Target, a Nudix hydrolase domain-containing protein from unclassified Chloroflexota: MQRMAYRVAGRLPSPLKRLIVRVHEAKFLVGVLGVVTDAEGRVLLFRHTYRPFAPWGLPSGLLKPNESPGDAIVREVREETGLTVEFVDILDVRSAARPRRLDVWLRCRALGGTVTPSPEVEDAAFFEFDSLPPLIVEQERFLRQHRSRLQS

Starting binder, a 92-residue minibinder: SEEKKKQLKEIIDSNEKFALKKAGDDEEVKKKISDAFAEMEKIAEENVGNKEKIEEKLYELVDTVEFEGHNEIIYKYIGELPEHLMYAIEKN

Co-folded model of the target and the binder:
Amino acid sequence: MQRMAYRVAGRLPSPLKRLIVRVHEAKFLVGVLGVVTDAEGRVLLFRHTYRPFAPWGLPSGLLKPNESPGDAIVREVREETGLTVEFVDILDVRSAARPRRLDVWLRCRALGGTVTPSPEVEDAAFFEFDSLPPLIVEQERFLRQHRSRLQS
Amino acid sequence: SEEKKKQLKEIIDSNEKFALKKAGDDEEVKKKISDAFAEMEKIAEENVGNKEKIEEKLYELVDTVEFEGHNEIIYKYIGELPEHLMYAIEKN
């Protein structure tokens, strides 16, 4: 049965073959999260307007078509706060449970700028690893797990 | 419990507001958003005291939400919301 379906797809025009493959393959949204450190090894967190009880969290956003993960996080930080950061390397890639989501965790370095609030982010600040505000469990655990690499 | 219900409603309402704003004038998507957020509130209210059941039902619900052209709404305001609701439930 699988062999027969493969043979039929092989005989179709290229645009139709691509559509058939897209329908059969799992689809993921790709998110990016940035662990941005400054020269003193402090971590950038955003204060989100729409999260009233755990508002602080890592810079994050959705990867756009034709955009690298590094470019995505640089864009997100600039769009939401006006801060300039640079991408350094990938820390981890994790599959979230639901909806189907792949998260790319990026190491970044702060370059400068002045925080300008946006509708979604009312403040941004750098925190020492020993004095982090309340974070959701996944982010708190991730920062603890990678602390030595982030402070090198 | 009444304060906890108020906290959960505040989180849900705040995210729904931003989701509806992002949907703009897409009335079909706005209805799906409103229906999803209403169901989240119902799950939390009907299963008070059973955090495992709330978590299970929230993730089941989020997995069913689907519409094209508004991936940011699915990713941010709906997809991340269960983690924040569970945070509020577990920290009290």

The site centers on a target loop running from T49 to A54, with the acidic E120, the basic R98 and R101, and the nonpolar L29 and I136 around it. The binder meets it mainly through helices 1 and 4. All structures and binding effects here are model predictions, not experimental findings. Edited positions always belong to the binder, and each trial is compared with the best design so far.

Trial 1. What follows from F to H at position 18 and L to F at position 81? F18 in helix 1 rests on target Y50 and E120, while L81 in helix 4 grazes target R51.

Prediction: The design ranks far worse, and both edits are dropped. The model cannot place this binder reliably, so no new contacts are available to explain the loss.

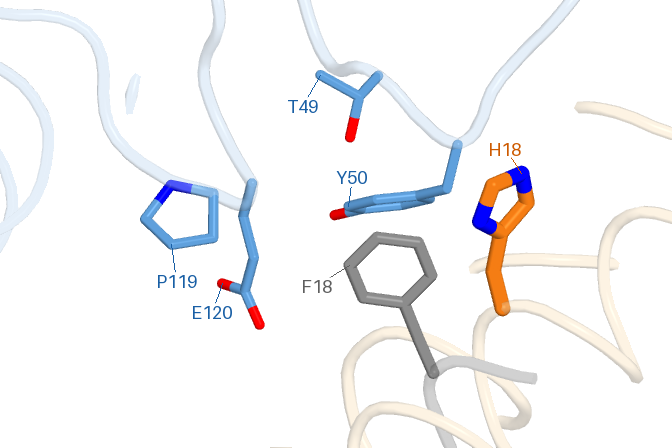
F to H at position 18 near target Y50 and E120, with the old side chain gray, the new one orange and target residues blue. The close-ups each come from a single predicted structure, whose polar contacts are dashed; some don't hold up in repeat predictions, and the text doesn't count them.

Trial 2. How do G to A at position 79 and E to Y at position 80 fare? In helix 4, G79 skims target R98, P99 and R101, and the binder's E80 forms salt bridges with target R51 and R101.

Prediction: The pair is predicted to be neutral and is not kept. A79 meets target P99, while Y80 lies against target R101 and hydrogen-bonds to it and D103. These contacts may offset the lost salt bridges.

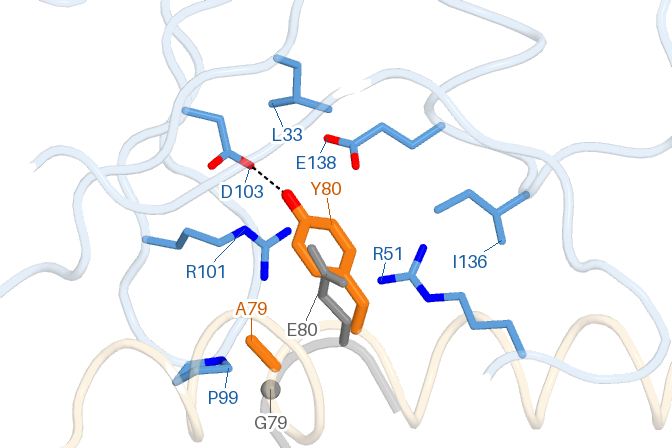
G to A at position 79 and E to Y at position 80, with target R51, P99, R101 and D103.

Trial 3. What about E to Q at position 83 and Y to L at position 87, both in helix 4? E83 touches target I136 and sits near the like-charged E138. Y87 contacts target A54.

Prediction: This is a better predicted binder, and both edits carry forward. Q83 hydrogen-bonds to target E138, and L87 nestles among target A54, P134, L135 and I136. Relieved repulsion or a closer nonpolar fit could account for the gain.

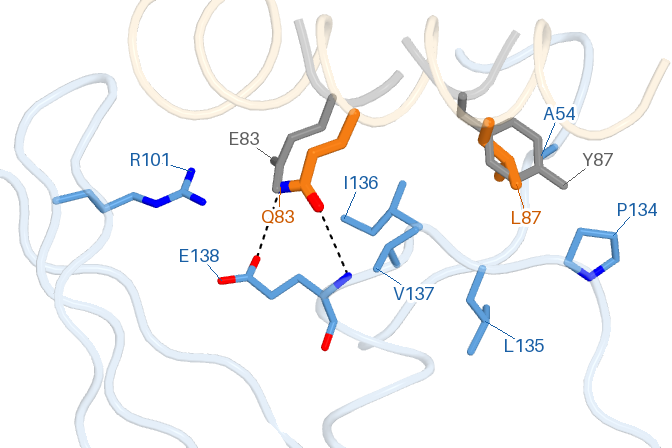
E to Q at position 83 and Y to L at position 87, with target A54, I136 and E138.

Trial 4. What do S to Y at position 14 and F to M at position 18 do? In helix 1, S14 hydrogen-bonds to the backbone of target Y50 and touches P52. F18 lies against target Y50 and E120.

Prediction: The variant scores far below the best design so far and is discarded. Y14 contacts target Y50 and P52 but loses the backbone bond, and M18 retains only Y50. A large ring may fit poorly where serine sits close to the loop.

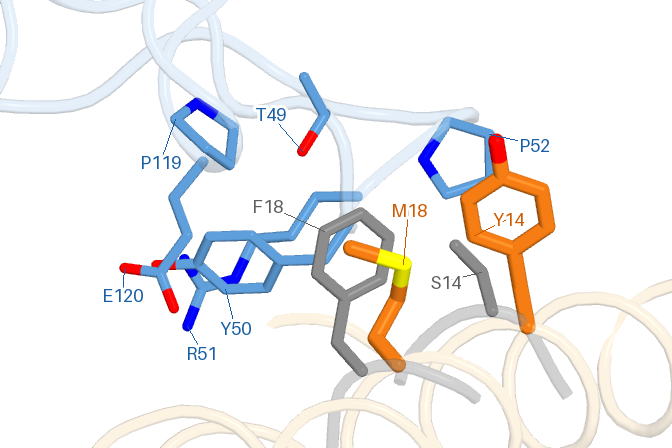
S to Y at position 14 and F to M at position 18, beside target Y50, P52 and E120.

Trial 5. What comes of E to W at position 10, K to E at position 22, Y to V at position 77 and L to V at position 87? E10 brushes target P52, and K22 forms a salt bridge with target E120. Y77 touches target Y50 and hydrogen-bonds to E120, while L87 meets target A54 and P134 through I136.

Prediction: The set is computed to be unfavorable and is dropped. W10 settles on target P52 and V87 on F53 and I136, but E22 and V77 lose their bonds to target E120. Losing those polar links is a plausible cost, though no edit is isolated.

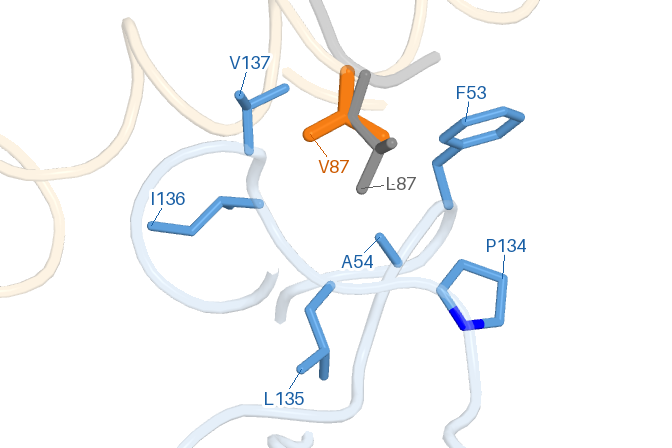
L to V at position 87, with target F53, A54 and I136.

Trial 6. How does the binder respond to N to F at position 15 and N to D at position 71? N15 in helix 1 hydrogen-bonds to the backbone of target Y50, and N71 in helix 4 touches target L29.

Prediction: It ranks better and becomes the best design so far. F15 lies against target Y50 and R51, while D71 still touches L29. An aromatic ring suits the flat faces of tyrosine and arginine and may outweigh the lost hydrogen bond, though D71 could contribute too.

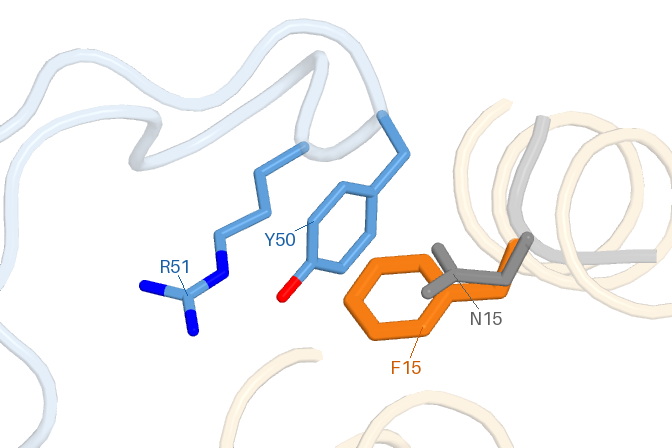
N to F at position 15, beside target Y50 and R51.

Trial 7. What happens with E to F at position 66 and E to K at position 80? E66, in a binder loop, forms a salt bridge with target R100. The binder's E80 forms one with target R51 and hydrogen-bonds to Y50.

Prediction: The result is a far poorer predicted binder, and neither edit stays. F66 only grazes target K27, and K80 puts a positive charge beside target R51. Lost salt bridges and added repulsion are the likely causes.

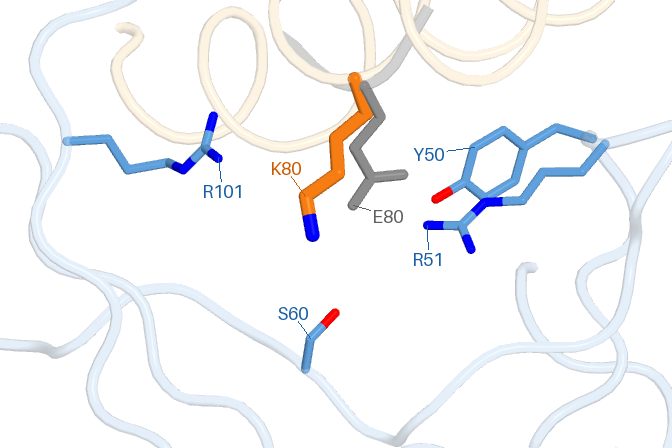
E to K at position 80, near target Y50, R51 and R101.

Trial 8. Where do F to Y at position 18 and Y to H at position 59 lead? F18 now contacts target T49 and Y50, and Y59 in helix 3 leans on target R98.

Prediction: The design ranks about the same, so the edits are set aside. Y18 adds a hydrogen bond to target T49, and H59 still meets R98. Both rings seem to do much the same job as before.

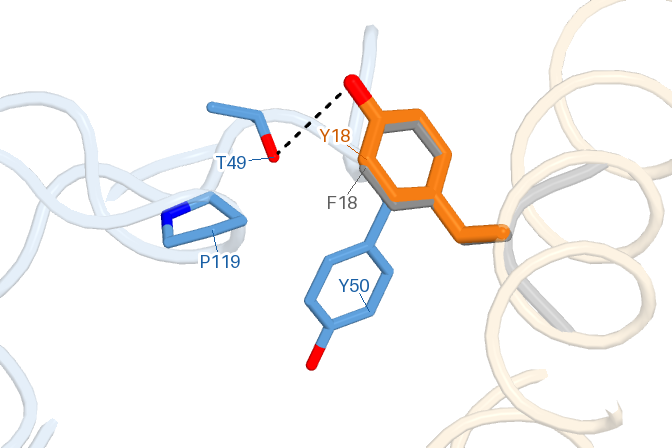
F to Y at position 18, with target T49, Y50 and P119.

Trial 9. What is the effect of E to D at position 60 and Q to D at position 83? E60 in helix 3 has no lasting contact with the target, and Q83 touches target I136.

Prediction: The effect is computed to be neutral, and neither edit is kept. D60 remains out of contact. D83 retains target I136 and gains a salt bridge with R98, perhaps offset by the one lost between binder D63 and target R100. Position 83 thus appears able to accept an acid.

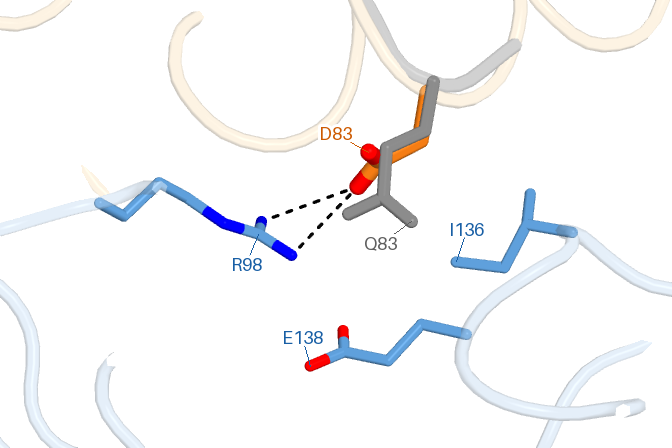
Q to D at position 83, with target R98, I136 and E138.

Trial 10. How do E to R at position 10 and F to M at position 18 perform? E10 rests on target P52, and F18 on target T49 and Y50.

Prediction: The pair scores level with the best design so far and is not adopted. R10 only brushes target P52, while the flexible M18 contacts Y50 and E120. Methionine seems tolerated, which points to Y14 as the likelier problem in trial 4.

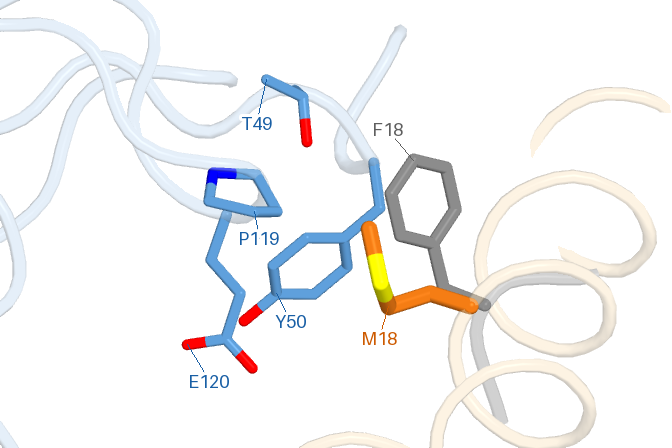
F to M at position 18, with target T49, Y50 and E120.

Trial 11. What if E to R at position 10 and F to M at position 18 come with I to L at position 74 and A to Y at position 88? E10 and F18 start as in trial 10. In helix 4, I74 touches target L29, and A88 touches target F53.

Prediction: The combination is predicted to be beneficial, and all four edits carry forward. R10 contacts target P52, M18 meets Y50 and E120, L74 skims L29 and P99, and Y88 lies against F53. Comparison with trial 10 suggests that the helix 4 edits make the difference, possibly through ring-to-ring contact with target F53.

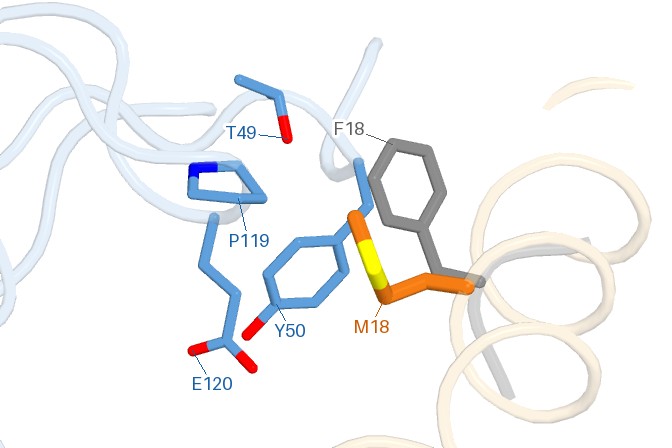
F to M at position 18, near target Y50, P119 and E120.

Trial 12. What results from L to A at position 74 and Y to W at position 88? L74 lightly contacts target L29 and P99, and Y88 rests on target F53.

Prediction: The design ranks worse and is dropped. A74 just reaches target L29, W88 still meets F53, and binder R10 loses target P52. Alanine may be too small or tryptophan too large, but the contacts do not settle it.

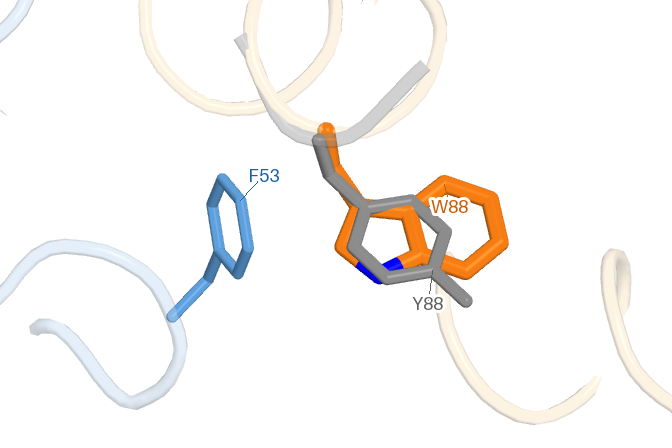
Y to W at position 88, beside target F53.

Trial 13. What about S to R at position 14, M to R at position 18, K to I at position 21 and K to N at position 76? S14 bonds to the backbone of target Y50, M18 touches target Y50 and E120, and K21 grazes target P119. K76 in helix 4 forms a salt bridge with target E120.

Prediction: These edits are computed to be strongly unfavorable, and none stays. R18 gains a salt bridge with target E120, but N76 loses its own and I21 makes no lasting contact. R14 lies on target Y50 and P52 without the backbone bond, again suggesting that bulk fits poorly there.

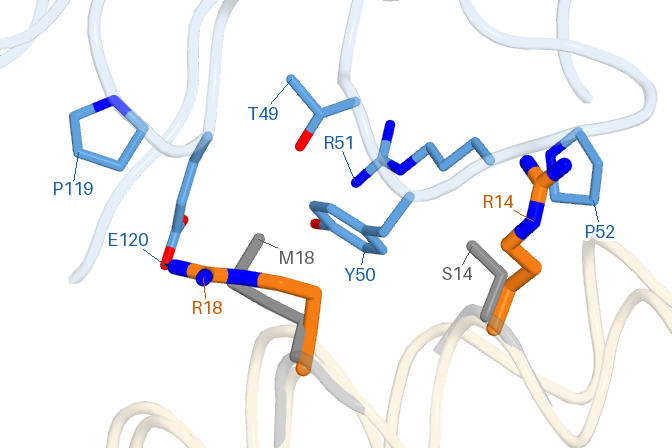
S to R at position 14 and M to R at position 18, with target Y50, P52 and E120.

Trial 14. How do S to Y at position 14 and L to Y at position 87 fare? S14 holds the backbone of target Y50 and touches P52, while L87 contacts target F53 and I136.

Prediction: The pair is predicted to be strongly deleterious and is discarded. Y14 bonds to the backbone of target T49 instead, and Y87 shifts to target A54 and P134. Binder R10 and I11 lose target P52, and F15 loses R51, so Y14 may be displacing helix 1.

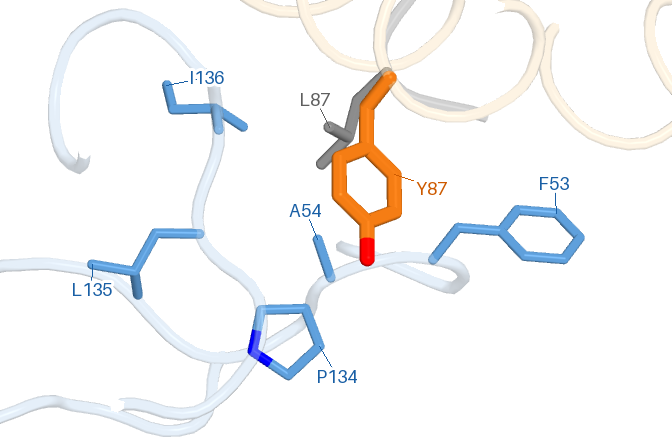
L to Y at position 87, with target F53, A54, P134 and I136.

Trial 15. What do Y to R at position 77 and L to I at position 87 bring? Y77 lies against target Y50 and hydrogen-bonds to E120. L87 touches target F53 and I136.

Prediction: This is a poorer predicted binder, and it is not kept. R77 hydrogen-bonds to target Y50 and forms a salt bridge with E120. I87 meets target F53, A54, P134 and L135 but not I136. The contacts look reasonable, so the cost may lie in side-chain shape.

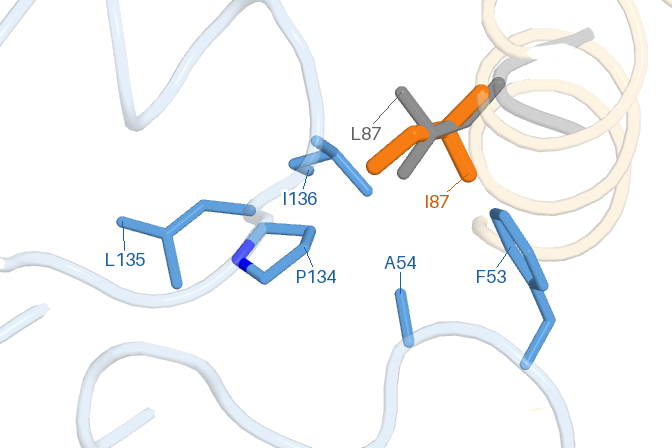
L to I at position 87, among target F53, A54, L135 and I136.

Trial 16. What follows when F to Y at position 15 accompanies Y to R at position 77? F15 rests on target Y50 and R51, and Y77 engages target Y50 and E120.

Prediction: The variant scores below the best design so far and is dropped. Y15 adds a hydrogen bond to target R51, and R77 again pairs with E120. Every design that replaces Y77 ranks worse, hinting that its ring matters, although it never changes alone.

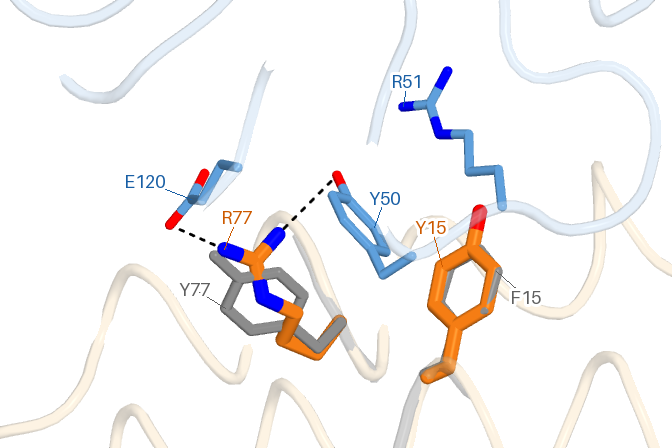
F to Y at position 15 and Y to R at position 77, with target Y50, R51 and E120.

The overall best design comes from trial 11 and ranks far better than the start, with a confidently predicted interface. It differs from the starting binder at R10, F15, M18, D71, L74, Q83, L87 and Y88.

Final binder: SEEKKKQLKRIIDSFEKMALKKAGDDEEVKKKISDAFAEMEKIAEENVGNKEKIEEKLYELVDTVEFEGHDEILYKYIGELPQHLMLYIEKN

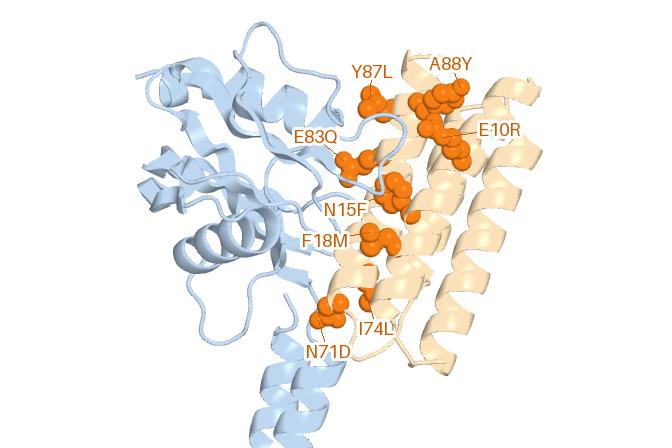
The final complex, with the target pale blue, the binder pale orange and side chains that differ from the start shown as orange spheres.

Since edits always come in groups, advice on single positions is inferred. Around target Y50 to P52, the predictions favor a small serine at binder position 14, phenylalanine at 15, methionine, phenylalanine or tyrosine at 18, and tyrosine at 77. Against target F53 and I136, they favor leucine at 87 and tyrosine at 88, with glutamine or aspartate at 83. The binder's K22 and K76 complement target E120, and its E80 complements target R51. Binder Y75, never edited, contacts target L29, G31, L62, R101 and D103.

The predictions argue against bulky residues at binder position 14, a positive charge at 80, and replacing Y77 or L87. Added hydrogen bonds and salt bridges do not reliably improve predicted binding, and a close fit around the target's Y50 to F53 loop appears to matter more.